# Changing a minibinder against a PUA domain-containing protein

The target is a PUA domain-containing protein from Thermoprotei.

Target sequence, possibly a single domain: MCKVSHALRKKELKELRDDVCQHMGGLCDYLGEFESGFLSVKDEFKLYIINNIPSFVELKDGTLIPTLVLLKMAGIKSLNYVVVDEGAVKHILNGADVMAPGITETTVFNVSDLVAVWNPTRTAPLCVGKALMSSEEIMKVRKGKAVKNLHHAGDDIWKACLEFVSKSK

Starting binder sequence: QLLLTIIEVFIEILEEFFELMQPDEHKYYDLYEAYSDDDGDDHDDDDGFDLEEWEEWFEYFLKLLRNERRRQ

Predicted complex (target, then binder):
């Protein structure tokens, strides 16, 4: 009833692409031109399907984040990232924030940057979130909450992406 | 083609984490306890981590993959 899926207008696609290219350049490069877009409005977030890929989510506070599907397709180099040890995986998949001692590798990033969180073998993303510590602080201090978990495998955003795939022909 | 690729991505993500979802987490537990008791509003009990649900998704996506491959 309040949920309205609709095609994005040309201006909306351009504005979204400008935002993605400014803040998520590697994902902008991966998607290329935004040739089609759909917006799926959910209770807690908005899902952007770009070029038929469930690609971005707008959170209630206006923060735009990529989906894990897009991150897996685009590869680990598409966004700043951390790699975590095996012990961290279950907690992160249960919604926990990423703790600095669990991180074994980082790219270079600052507080508030978007960060993808990858499993120990660098083959699949666990979650995506915002840095609570800079990469330098993470590796130097080695304690505290390092990345705020915004979206993880199995959450409501994951389910929305799955729903889109199940209904596609 | 694209749909098949996306289905395969879901399966690959599920496969990478399936074995790690087994009940054995001694290393990370102590760190989590040190920081988690103050943040009761984080909703750490969301249904993103449920082994039975994970297995259902895995079976579901395998069916989707088989069906999509038959169309190809």

All structures and effects on binding here are computed predictions, and none has been checked by experiment.

## E12R/F17L/Y35F

In the starting binder, our template, E12 on helix 1 forms a salt bridge with target K72. Nearby F17 rests on a target patch including V89, L93 and L126, while loop residue Y35 touches target M99. What happens with arginine at 12, leucine at 17 and phenylalanine at 35?

The design ranks worse and has no reliable pose. Arginine may repel the lysine and leucine may underfill the patch, but their effects cannot be separated.

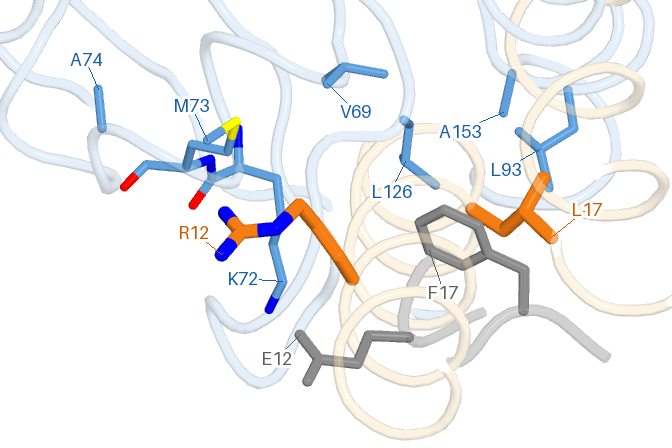
F17L and E12R overlaid on the template's pose near target K72, L93 and L126, with old side chains gray, new ones orange and target residues blue. The close-ups each come from a single predicted structure, whose polar contacts are dashed; the text follows the consensus of the predictions, so the two can differ.

## F10A/W57Y/Y60G

Binder F10 lies against target V69, W158, C161, L162 and V165. On helix 3, W57 meets target G154, W158, K159 and L162, and Y60 meets target S166. How does shrinking all three play out?

Predicted affinity decreases, and the binder's placement becomes uncertain. Alanine probably leaves a hydrophobic surface uncovered, and glycine may loosen helix 3.

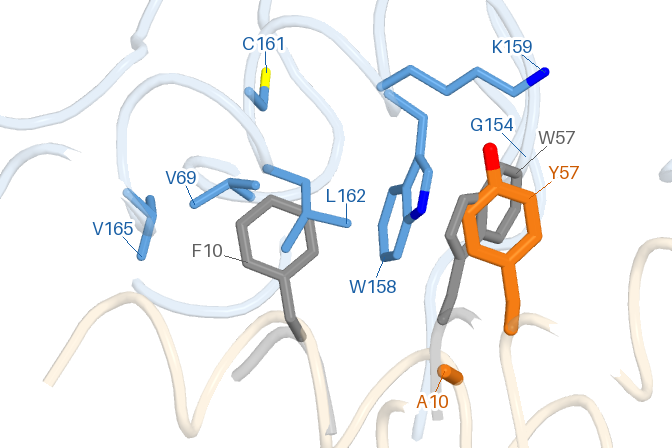
W57Y and F10A with target V69, W158 and L162.

## L14V/D42Y/D46M

On helix 1, L14 touches target W158. Loop residue D42 pairs with target K145 but sits near negatively charged target D97, while binder D46 has no lasting contact. What comes of shortening the leucine and replacing both acids with larger, neutral residues?

By the model, this design is less likely to bind, and no clear pose emerges. Valine's shorter reach or the lost salt bridge could contribute.

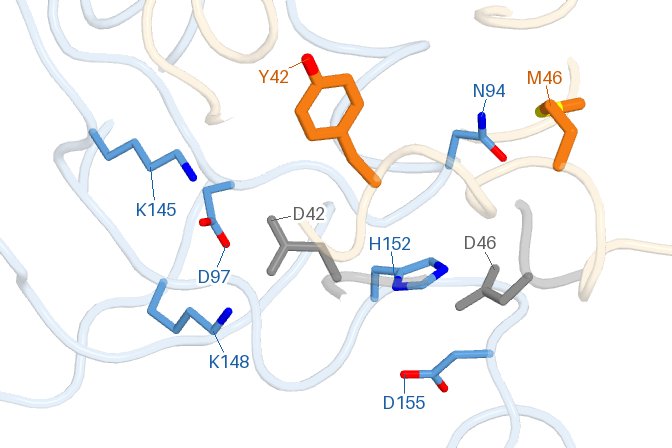
D42Y and D46M overlaid on the template's pose near target D97, K145 and K148.

## L3I/F17E/E25Q

Binder L3, early in helix 1, touches target S168 and K169. Binder F17 covers the patch around target L93, and loop residue E25 has no regular partner. How do isoleucine, glutamate and glutamine fare in their places?

The design is inferior by the score and cannot be placed with confidence. Putting a charge at 17, against a largely nonpolar surface, is a plausible cause.

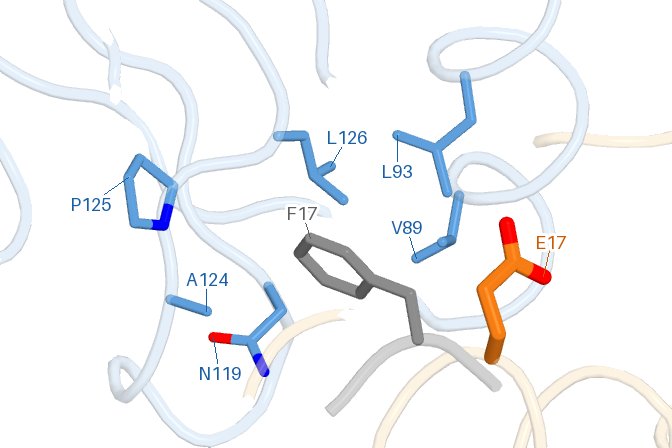
F17E overlaid on the template's pose among target V89, L93, A124 and L126.

## D44G

Binder D44, in a loop, only grazes target N94. Does removing its side chain matter?

The change is predicted to be harmless: the design ranks about the same, and the template stays. G44 makes no lasting contact, while binder L64 gains one with target K169. The aspartate apparently contributes little.

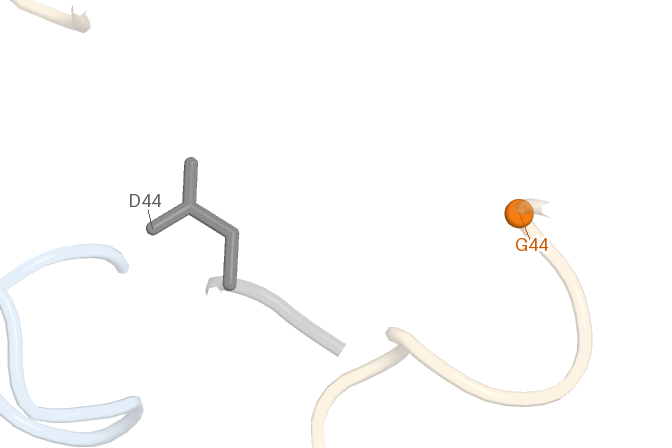
D44G with the old binder overlaid on the new pose and no target residue close enough to draw.

## E12M/Q22H/L64A

Binder E12 pairs with target K72. Loop residue Q22 brushes target K90, and L64 on helix 3 brushes target S166. What follows from methionine, histidine and alanine at these sites?

The design ranks worse, with no dependable pose. Like arginine earlier, methionine cannot form the salt bridge, which suggests a role for that pairing, although neither change comes alone.

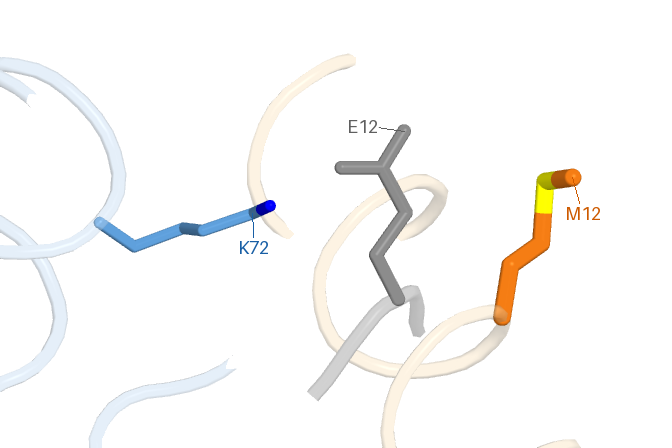
E12M beside target K72.

## F49N

From a binder loop, F49 leans on target L93. What does a small, polar asparagine do here?

Predicted affinity falls, and the pose is unresolved. The ring probably gives the target leucine hydrophobic cover that an amide cannot supply.

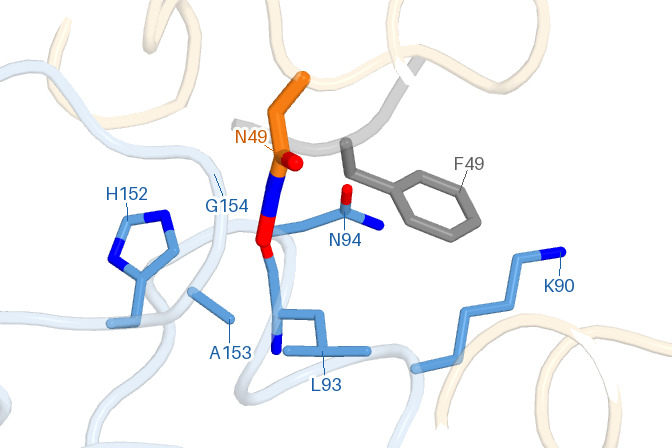
F49N with target K90, L93 and N94.

## L2N/V9E/D46A

On helix 1, L2 touches target N52 and I53, and V9 touches target V69 and K72. Binder D46 has no steady partner. What if the first two turn polar and the third becomes alanine?

The combination is predicted to be harmful and yields no trustworthy pose. Glutamate could in principle pair with target K72, but losing nonpolar packing may cost more.

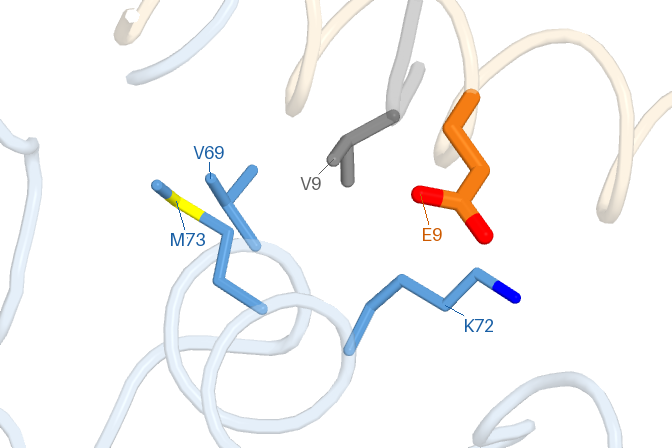
V9E overlaid on the template's pose near target V69, K72 and M73.

## K27I

Binder K27, on helix 2, makes no persistent contact with the target. How does the model respond to isoleucine there?

It ranks the design worse and finds no convincing placement. The contacts do not explain this result.

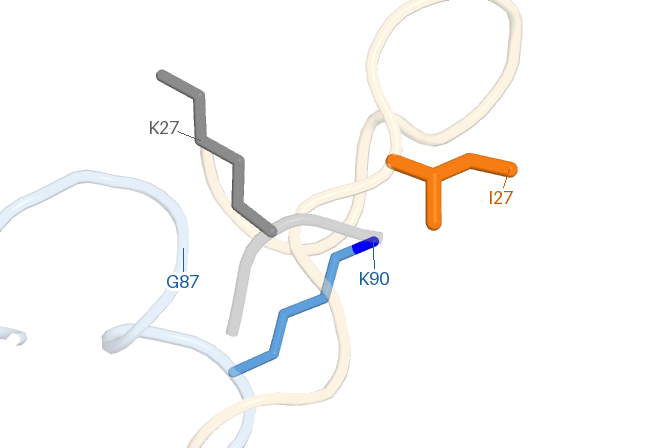
K27I overlaid on the template's pose near target G87 and K90.

## I13G

On helix 1, I13 nestles against target K72 and W158. What is the effect of glycine?

The binder becomes less likely to bind, by the model, and its position is uncertain. Glycine removes a hydrophobic side chain and tends to destabilize helices, so either effect could be responsible.

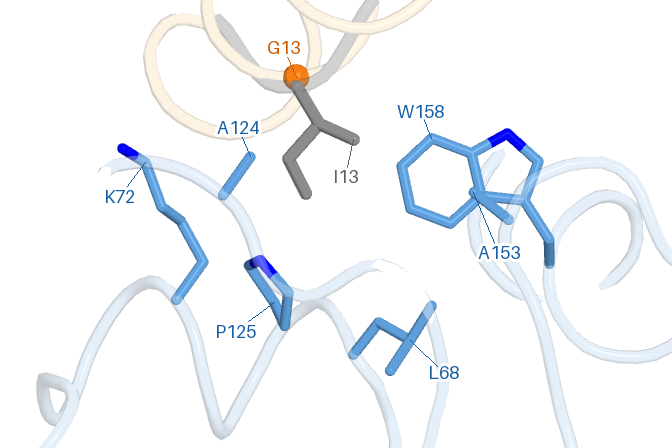
I13G with target L68, K72, P125 and W158.

## Q22E/W54L/R71K

Binder Q22 lightly touches target K90. On helix 3, W54 rests on target A153, and R71 skims target K169. Where does a design with glutamate, leucine and lysine at these positions rank?

It ranks worse and lacks a reliable pose, so the starting binder remains the template. Losing tryptophan's broad surface may matter most, since the other contacts are marginal.

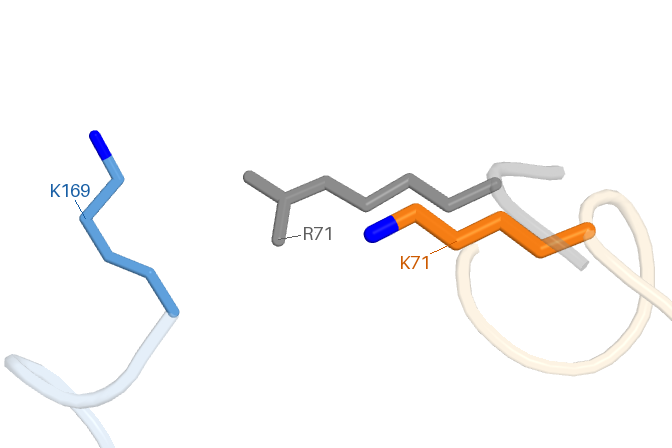
R71K overlaid on the template's pose beside target K169.

## W57K

Binder W57 spreads its rings over target G154, W158, K159 and L162. What happens when a flexible, charged lysine takes its place?

The design ranks far better and becomes the template. K57 hydrogen-bonds to the backbone of target G154, and the pose shifts. Binder V9, I13 and F17 gain contacts with target M73, P125 and A153, respectively. Meanwhile, binder E12 stops packing against target K72, and binder E16 and F17 lose their contacts with target N119.

Lysine's amino group suits a backbone carbonyl, and its slimmer shape may let helix 1 settle more favorably. The earlier tyrosine keeps a bulky ring, though its companion changes cloud the comparison.

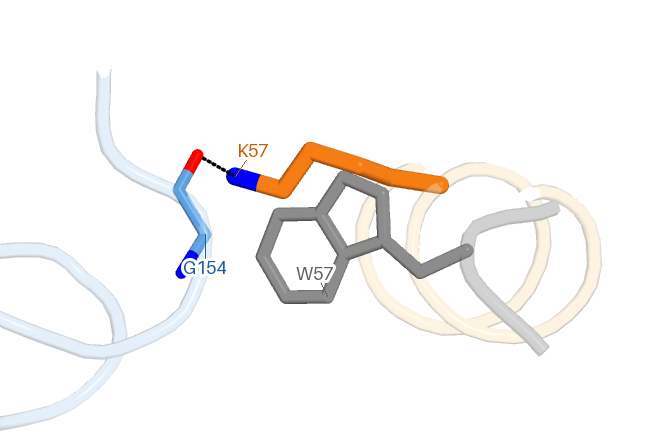
W57K beside target G154, with the old binder overlaid on the new pose.

## E16K

On helix 1, E16 hydrogen-bonds to target T123 and lies against both it and target A124. How does lysine fare at this position?

Predicted affinity decreases sharply, no credible pose remains, and the change is dropped. Glutamate can accept a hydrogen bond from threonine, whereas lysine's charged group cannot, which may explain the loss.

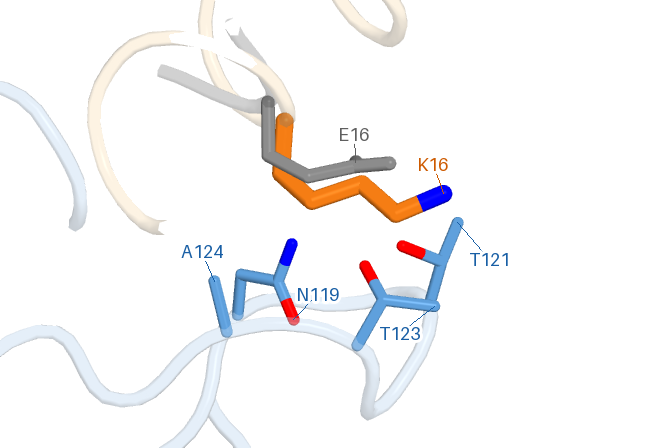
E16K overlaid on the template's pose near target N119, T123 and A124.

## F10M/S36E/H43N

Binder F10 still sits against target V69, W158, C161, L162 and V165, while loop residues S36 and H43 have no lasting contacts. What do methionine, glutamate and asparagine bring?

This design is far superior by the score, and all three changes enter the template. M10 keeps the old partners except target V165, and the new loop residues remain unengaged. Binder I6 gains target P54, and binder I13 gains target L68.

Methionine may mold to the hydrophobic surface better than a rigid ring while filling space that alanine would leave empty. The loop changes could also contribute.

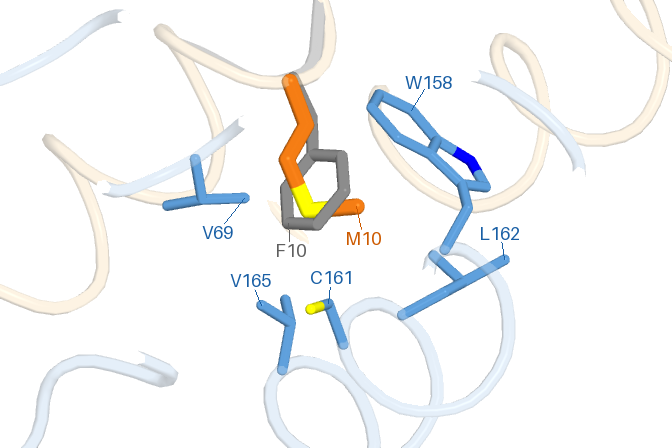
F10M with target V69, W158, C161, L162 and V165.

## E33Y/G40D/D42G

In this template, loop residue E33 just reaches target K90 and H91, while binder G40 and D42 have no steady partners. What results from tyrosine at 33 and exchanging the glycine and aspartate?

Predicted affinity is about unchanged, so the template stays. Y33 lies against target A88, H91 and M99 and hydrogen-bonds to the backbone of that methionine. However, binder L31 loses target P101, and binder Y32 loses both target H91 and its hydrogen bond to the backbone of target D97. The gains and losses may cancel.

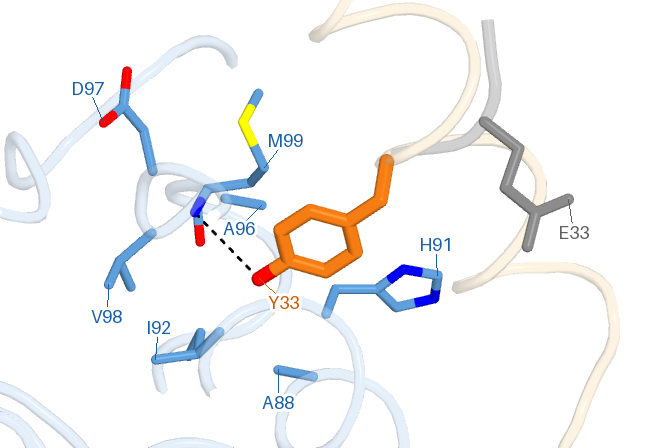
E33Y near target A88, H91 and M99, with the old binder overlaid on the new pose.

## F10M/S36E/H43N/W57K

The best design overall carries these four changes and ranks far better than the start, with a confidently predicted interface.

Final binder sequence: QLLLTIIEVMIEILEEFFELMQPDEHKYYDLYEAYEDDDGDDNDDDDGFDLEEWEEKFEYFLKLLRNERRRQ

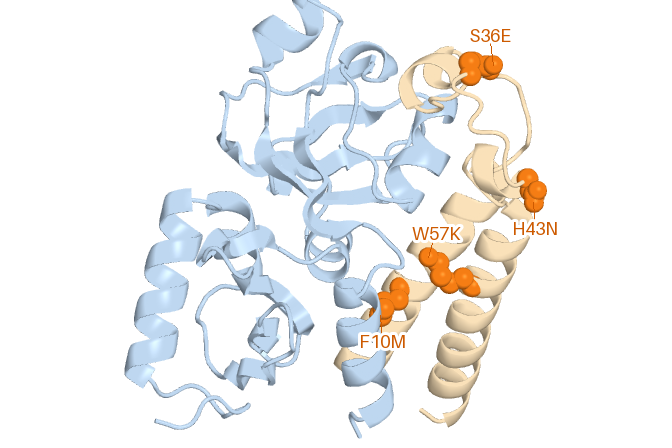
The whole final complex, with the target pale blue, the binder pale orange and side chains that differ from the start as orange spheres.

The predictions favor a hydrophobic face on helix 1. Binder I6, V9, M10, I13 and L14 cover the surface around target V69, M73 and W158, while an aromatic ring at binder position 17 covers target L93 and L126. Acidic side chains appear to suit binder positions 12 and 16, opposite target K72 and T123.

Elsewhere, the model prefers lysine to tryptophan at binder position 57 and phenylalanine to asparagine at 49. In the final pose, binder Y28 and Y32 hydrogen-bond to the target backbone around M99, and binder W54, F58 and F61 add aromatic packing.

The predictions argue against glycine at binder position 13 and a positive charge at 16. Less certainly, because those changes come in groups, they also disfavor alanine at 10, smaller or charged residues at 17, and losing the acid at 12. Extra contacts offer no clear predicted benefit when neighboring ones are lost.